# Fitting a helical minibinder to a 2Fe-2S ferredoxin

The binder covers a patch of β-strands and loops on a 2Fe-2S ferredoxin, where exposed valines, a leucine and a proline lie among charged side chains. The 65-residue binder meets this surface with its first two helices. All structures and binding outcomes here are computational estimates, and none has been measured.

Target sequence: MPKIVILPHQDLCPDGAVLEANSGETILDAALRNGIEIEHACEKSCACTTCHCIVREGFDSLPESSEQEDDMLDKAWGLEPESRLSCQARVTDEDLVVEIPRYTINHAREH

Starting binder: QPPTKKIIKELIEKYAELYELAKKSKNGDEYKKKLAAVLKQIRQVIAARQANKGKKAKRRKRKKQ

Backbone model:
Amino acid sequence: MPKIVILPHQDLCPDGAVLEANSGETILDAALRNGIEIEHACEKSCACTTCHCIVREGFDSLPESSEQEDDMLDKAWGLEPESRLSCQARVTDEDLVVEIPRYTINHAREH
Amino acid sequence: QPPTKKIIKELIEKYAELYELAKKSKNGDEYKKKLAAVLKQIRQVIAARQANKGKKAKRRKRKKQ
């Protein structure tokens, strides 16, 4: 089973976490099964950026992002070259190291 | 020539073992420093690889065209 190391995140896992994922499972689903409650405001429909993560190791092992994911990622706060939406990024057979941004889309501009 | 990927994989396995031991222990403070040390090693190896990639390839095309 591939492993996902979640780097320390002050709210979700202050000391970091390790998840055991099934091949084909999304990073988000693996995290949720393990009690790491990454935001997913659009219920995994690829219509928000609250599940944004940065894949520090194993990025090239993931199936390529779709145009829909890329369009949403372009709106993400703190976008990096190895950014993915955790609800879309499916684990293959390789281990990952994932960082979850402290800051996501700021909804203060809704009004 | 040992691939950096293999080193990181071994560090991830080490971290996972320590993480499970920490979960089984009710006194996790002892494992907290060990876990932090392994994470630091993982970050250091990843950072070194990134620096080497930067020297070899200055700029890559964005994924979108």
């Amino acid at each position: 089973m591939p492993k996902i190391v979640i780097l320390p995140h002050q709210d979700l896992c202050p000391d970091g976490a390790v998840l055991e994922a099934n091949s084909g499972e999304t990073i988000l689903d693996a995290a949720l099964r393990n009690g790491i409650e990454i935001e997913h405001a659009c219920e995994k429909s690829c219509a928000c950026t609250t599940c944004h993560c940065i894949v520090r190791e194993g990025f090239d092992s993931l199936p390529e992002s779709s145009e829909q994911e890329d369009d949403m990622l372009d709106k993400a706060w703190g976008l990096e070259p190895e950014s993915r939406l955790s609800c879309q990024a499916r684990v293959t057979d390789e281990d990952l190291v994932v960082e979850i941004p402290r800051y996501t889309i700021n909804h203060a501009r809704e009004h | 020539q040992p691939p950096t990927k293999k080193i990181i994989k071994e560090l991830i396995e080490k971290y996972a073992e320590l993480y499970e031991l920490a979960k089984k222990s009710k006194n996790g403070d002892e494992y907290k420093k060990k876990l932090a040390a392994v994470l630091k090693q993982i970050r250091q190896v990843i950072a070194a690889r990134q620096a080497n990639k930067g020297k070899k390839a200055k700029r890559r095309k964005r994924k979108k065209q």

Each design is compared with the template, the best binder up to that point. Swaps are always in the binder, and the ferredoxin's residues are marked as the target's.

## The rim and the tail

Q: Is predicted binding to the target lower or higher after K53R?

A: Neither; it is essentially the same. Position 53 lies in a loop after helix 2, where neither lysine nor arginine makes a lasting contact in this design. The starting binder remains the template.

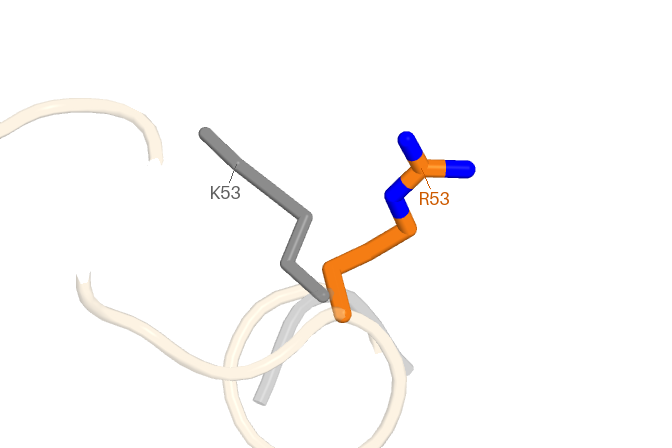
K53R, with no target residue near enough to draw; close-ups show the old side chain in gray, the new one in orange and target residues in blue. Dashes in these pictures mark polar contacts in a single prediction; the description keeps to bonds found in a majority of the models.

Q: Is the design with K5Q, L39A and Q50L predicted to be a stronger binder than the template?

A: No, equivalent, and it is not kept. In helix 1, K5 and K9 lose their salt bridges to target E94 and D95. In helix 2, the smaller A39 still rests against target P8, L50 gives up glutamine's faint contacts, and K32 now meets target D15. The lost bridges seem dispensable, though other changes could mask their cost.

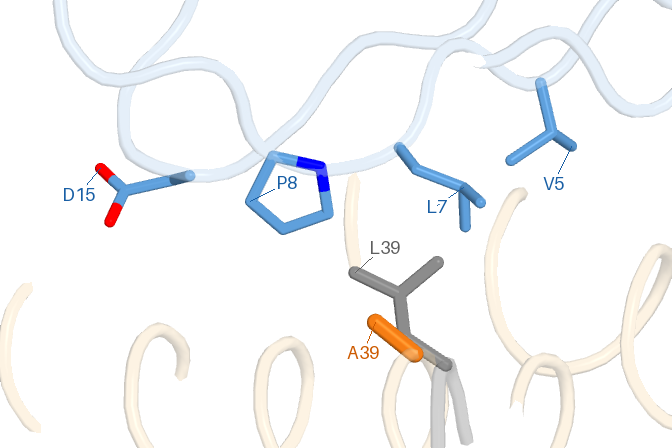
L39A with target V5, L7, P8 and D15.

Q: Claim: the K64R design is predicted to bind better than the template. Agree or disagree?

A: Disagree; it is about equal. At the tip of the tail, arginine only brushes target E67, while K32 again reaches target D15. Exchanging positive side chains so far out appears to matter little, and the template stands.

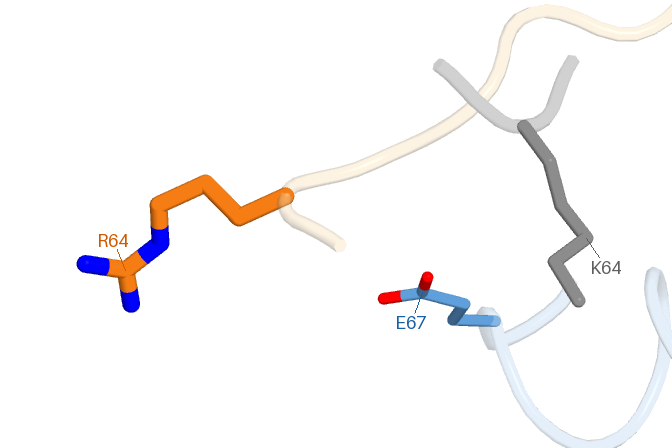
K64R near target E67, with the old binder overlaid on the new pose.

## Helix 1 and the target's strands

Q: Is I12F predicted to strengthen or weaken binding to the target?

A: It is predicted to weaken it, so I12 stays. Isoleucine nestles among target K3, V5, D95 and V97, whereas phenylalanine lies against target E57 and V97. The salt bridges from K5 and K9 disappear, as does the contact of A16 with target K3, although Q50 gains a hydrogen bond to target E80. In this setting, the larger ring seems to unseat helix 1.

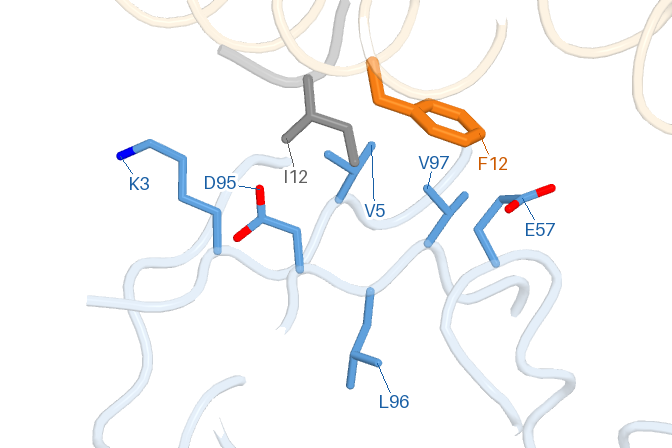
I12F with target K3, V5, E57, D95, L96 and V97.

Q: Would the Y19N design be expected to bind less well than the template?

A: No, about as well, and the template is unchanged. The short, polar asparagine gives up tyrosine's packing against target A17 and V18. Y15 also loses its hydrogen bond to the backbone of target D15, while R43 picks up target P8. Neither lost interaction looks essential.

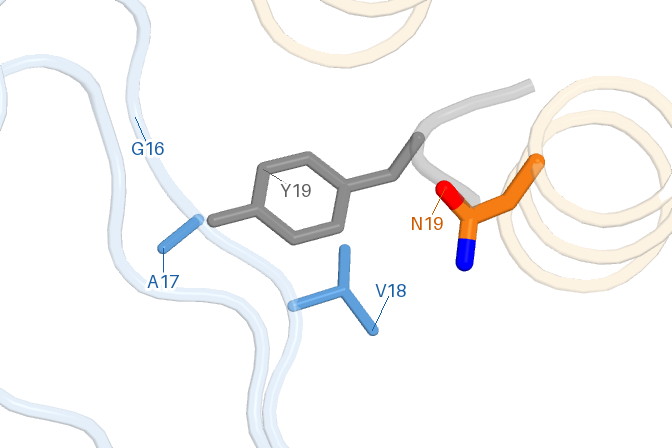
Y19N with target G16, A17 and V18.

Q: Is predicted binding lower or higher after I12A, R49E, K63Y and K64E?

A: Far lower, and the design is dropped. It has no reliable modelled placement, so only the old contacts offer clues. Alanine removes most of the side chain that filled the patch around target V5 and V97. R49E puts a negative charge where arginine paired with target E57. Either could be costly, and the two tail swaps cannot be excluded.

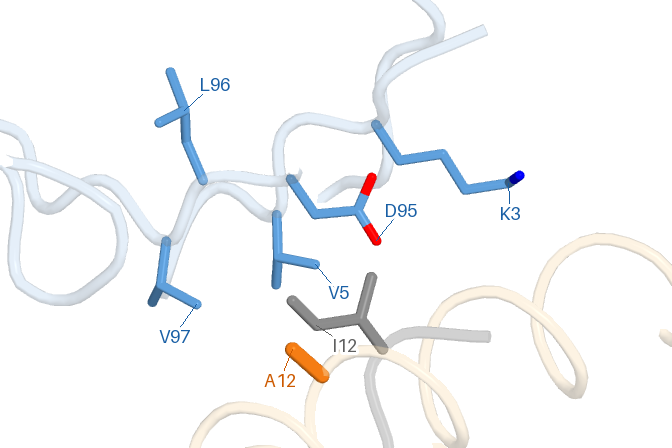
I12A with target K3, V5, D95, L96 and V97.

Q: Is the design with I8V, I12E and Q50M predicted to be a stronger binder than the template?

A: No, much weaker, with no trustworthy docked structure, and it is discarded. I8V shortens a side chain that leaned on target E57, and Q50M alters a marginal contact. I12E is the likeliest culprit, since it would place a carboxylate among the target's valines and beside target D95, but it is not tested alone.

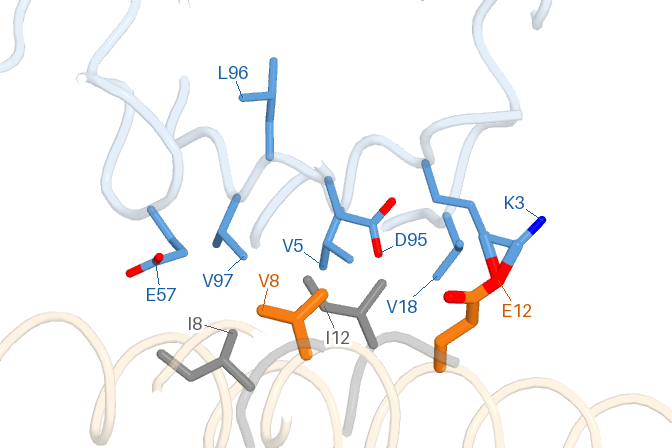
I12E and I8V with target K3, V5, V18, E57, D95 and V97.

Q: Claim: the design with I12Y, Y15E, A16W and L39M is predicted to bind better than the template. Agree or disagree?

A: Disagree; it fares far worse and is set aside. Again, its position on the target is uncertain. Bulky rings replace I12 and the small A16, which sat against target K3 and V18, while glutamate replaces the ring covering target V5 and V18. Crowding and a misplaced charge are plausible causes. The part played by M39, which replaces the leucine on target P8, is unknown.

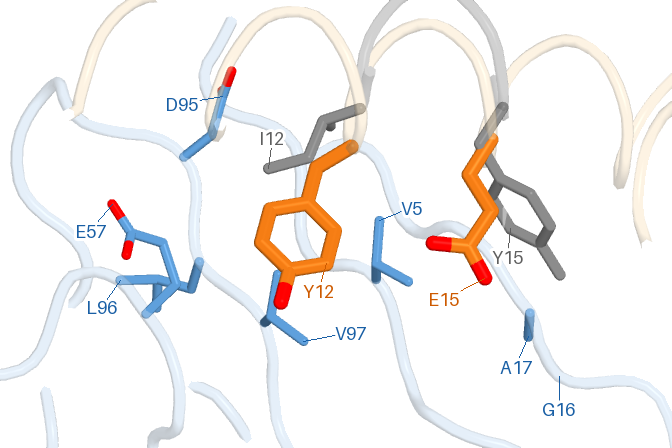
I12Y and Y15E overlaid on the earlier pose, with target V5, G16, A17, E57, D95 and V97.

Q: Are P3M, Y15F and G28P together predicted to strengthen or weaken binding?

A: They are predicted to strengthen it, and this design becomes the template. Without tyrosine's hydroxyl, F15 cannot hydrogen-bond to the backbone of target D15, but it keeps target V5 and V18 and adds target A17. A nonpolar ring may suit these small hydrophobic residues better. M3 and P28 make no lasting target contact, yet could contribute by shaping helices 1 and 2.

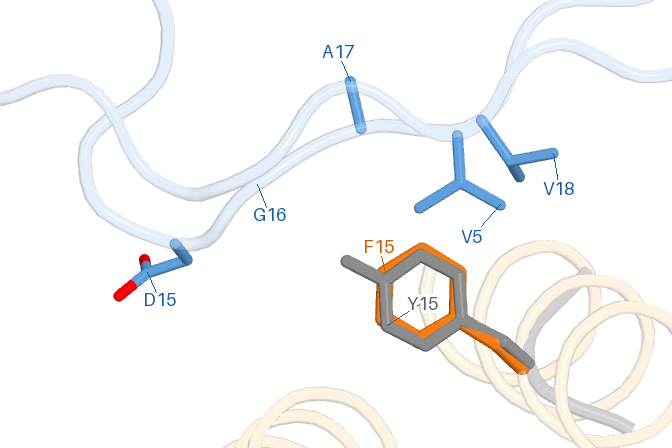
Y15F with target V5, D15, G16, A17 and V18.

## Helix 2 and its neighbours

Q: Would the design with L35M, R49M and K58R be expected to bind less well than the template?

A: No, about as well, and it is not adopted. M49 loses arginine's salt bridge to target E57 and its hydrogen bond to the backbone of target R56. M35 grazes target D15, R58 in helix 3 grazes target P81, and F15 shifts from target A17 to G16. In this combination, a charge at 49 appears unnecessary.

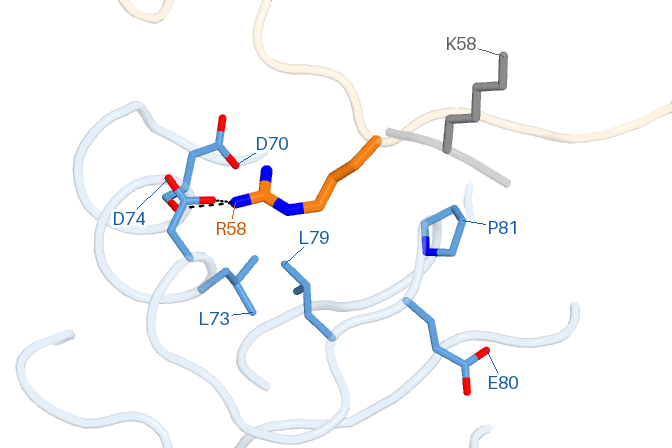
K58R near target D70, L73, D74, E80 and P81, with the old binder overlaid on the new pose.

Q: Is predicted binding lower or higher after F15Y, I42V and K63L?

A: Lower, so the template stays. Y15 regains the backbone hydrogen bond to target D15 but loses target A17. The shorter V42 still meets target V97, and L63 stays clear of the target. This fits a preference for phenylalanine at 15, although the accompanying swaps prevent a firm conclusion.

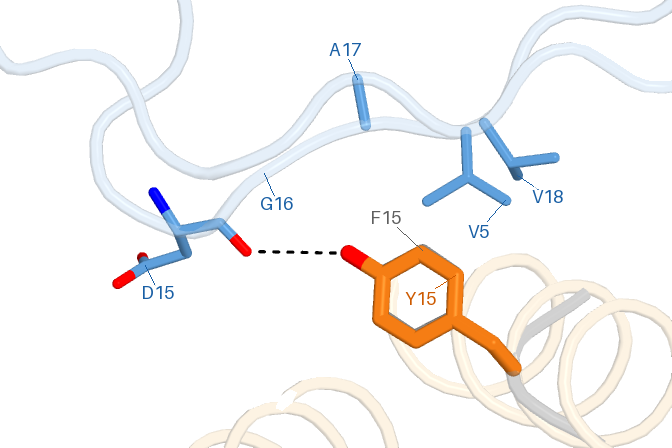
F15Y with target V5, D15, G16, A17 and V18.

Q: Is the design with L39Q, R43A and R49H predicted to be a stronger binder than the template?

A: No, far weaker, and it is dropped. Polar Q39 now lies on the nonpolar ring of target P8, A43 no longer reaches target L7, and H49 only skims target E57. Q50 gains a hydrogen bond to target E82 and I46 meets target E57, without rescuing the design. Since R49M was tolerated, poorer cover of target L7 and P8 is a plausible cause, though histidine may bring its own cost.

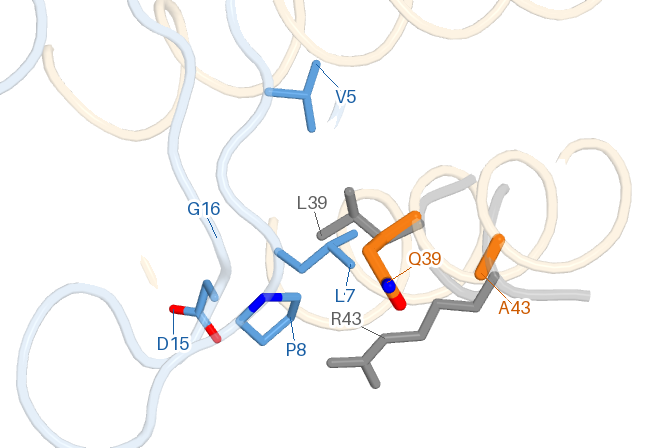
L39Q and R43A with target V5, L7, P8, D15 and G16.

Q: Claim: the I46L design is predicted to bind better than the template. Agree or disagree?

A: Disagree; it is about equal, so I46 remains. Both isomers sit against target R56 and V97, suggesting that the position of the branch matters little here. R62 in the tail forms a salt bridge with target D74, with no evident benefit.

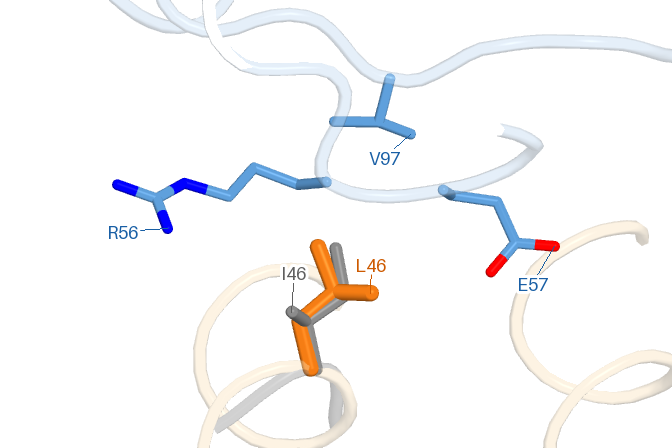
I46L with target R56, E57 and V97.

Q: Are I8M, L35M, R43Y and K53R together predicted to strengthen or weaken binding?

A: They are predicted to strengthen it, and all four enter the template. Y43 replaces arginine with a broad aromatic face against target L7. M8 keeps the contact with target E57, M35 reaches target D15, and R53 and R62 form salt bridges with target E82 and D74, respectively. Meanwhile, I42 and I46 leave target V97. Better hydrophobic cover by tyrosine is a reasonable explanation, but no swap can take sole credit, and K53R alone was neutral earlier.

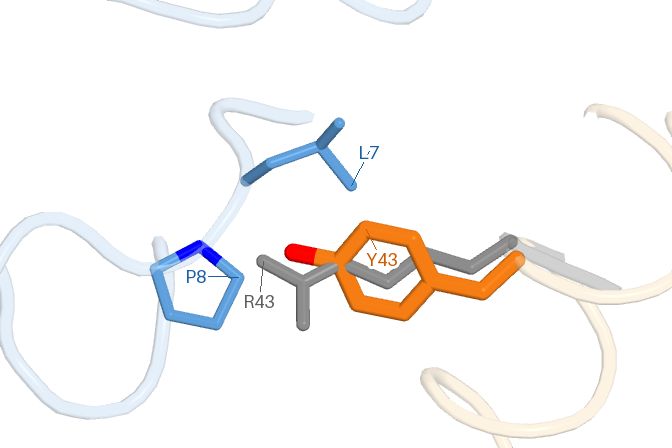
R43Y with target L7 and P8.

## The chain ends and the flanking charges

Q: Would the Q1S design be expected to bind less well than the template?

A: No, it is predicted to bind better, and it becomes the template. Neither glutamine nor serine at the binder's N-terminus holds on to the target, so the contacts do not explain the gain.

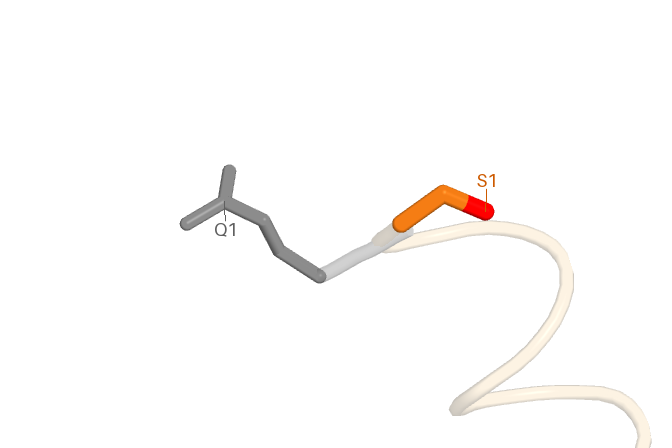
Q1S, with the old binder overlaid on the new pose and no target residue near enough to draw.

Q: Is predicted binding lower or higher after L39K, R49H, R53K and R62N?

A: Far lower, and the design is discarded. Positions 49, 53 and 62 lose their salt bridges to target E57, E82 and D74, respectively, and K5 loses its bridge to target E57. K39 brings a charge up against target P8. The combined loss of charge pairs may matter, as may the pairing of H49 with a polar residue at 39, which fared badly before.

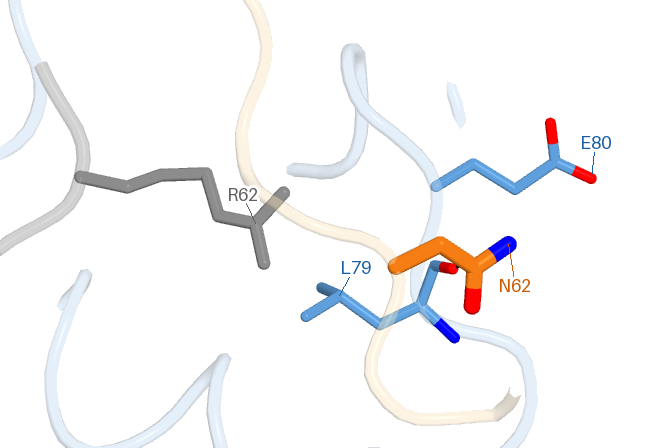
R62N near target L79 and E80, with the old binder overlaid on the new pose.

Q: Is the design with K5H, I12F and K63N predicted to be a stronger binder than the template?

A: No, equivalent, and it is not kept. The binder shifts, and this time F12 retains isoleucine's partners, target K3, V5, D95 and V97, and adds target L96. H5 trades salt bridges with target E57 and E94 for a hydrogen bond and packing at E57, while N63 brushes target E64. The cost of phenylalanine at 12 therefore seems to depend on whether the surrounding design lets it settle into the same patch.

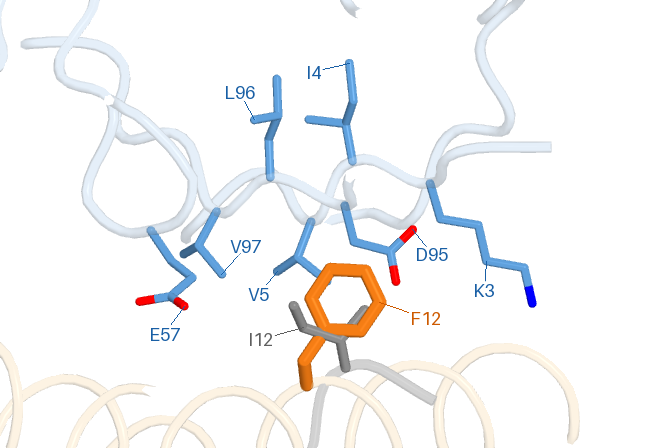
I12F with target K3, I4, V5, E57, D95, L96 and V97.

Q: Claim: the design with K32R, R53Y and K61E is predicted to bind better than the template. Agree or disagree?

A: Disagree; it is about equal, and the template stands. R32 preserves the salt bridge to target D15. Y53 gives up the bridge to target E82, and E61 loses faint contacts with target E64 and S65. The bridge from 53 thus appears optional.

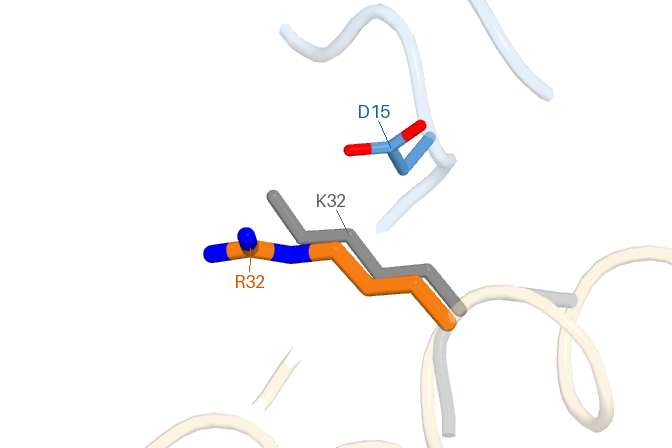
K32R with target D15.

## The whole interface

The best design carries Q1S, P3M, I8M, Y15F, G28P, L35M, R43Y and K53R. It is predicted to bind far better than the starting binder, with a confidently modelled interface.

Final binder: SPMTKKIMKELIEKFAELYELAKKSKNPDEYKKKMAAVLKQIYQVIAARQANRGKKAKRRKRKKQ

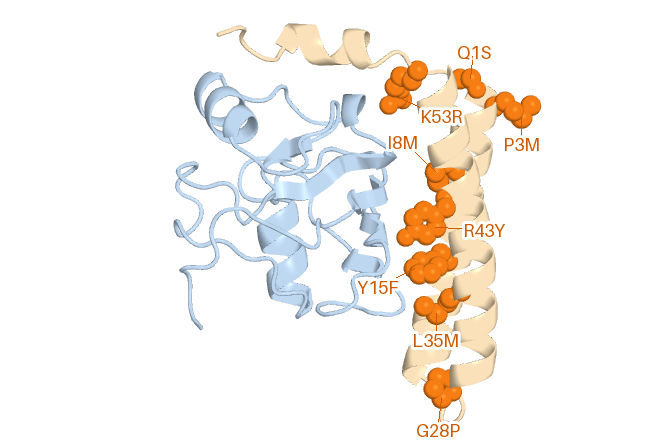
The final complex, with the target in pale blue, the binder in pale orange and side chains that differ from the start as orange spheres.

The predictions favor a hydrophobic face on helix 1 across target V5, V18 and V97. Isoleucine is the dependable choice at binder position 12, where phenylalanine is at best neutral. Phenylalanine appears preferable at 15, beside a small alanine at 16, while the ring at 19 is replaceable. On helix 2, they favor nonpolar cover of target L7 and P8, supplied by L39 and Y43, and accept isoleucine or leucine at 46.

Around this core, positive binder side chains at 5, 9, 32, 49, 53 and 62 pair with the target's acidic residues, although several of these bridges can be lost without a predicted penalty.

The predictions argue against alanine or glutamate at 12, crowding or charging the 12–16 face, glutamine or lysine at 39, alanine at 43, and histidine or glutamate at 49. These warnings all come from combined swaps, so they are firmer for the combinations than for any one residue.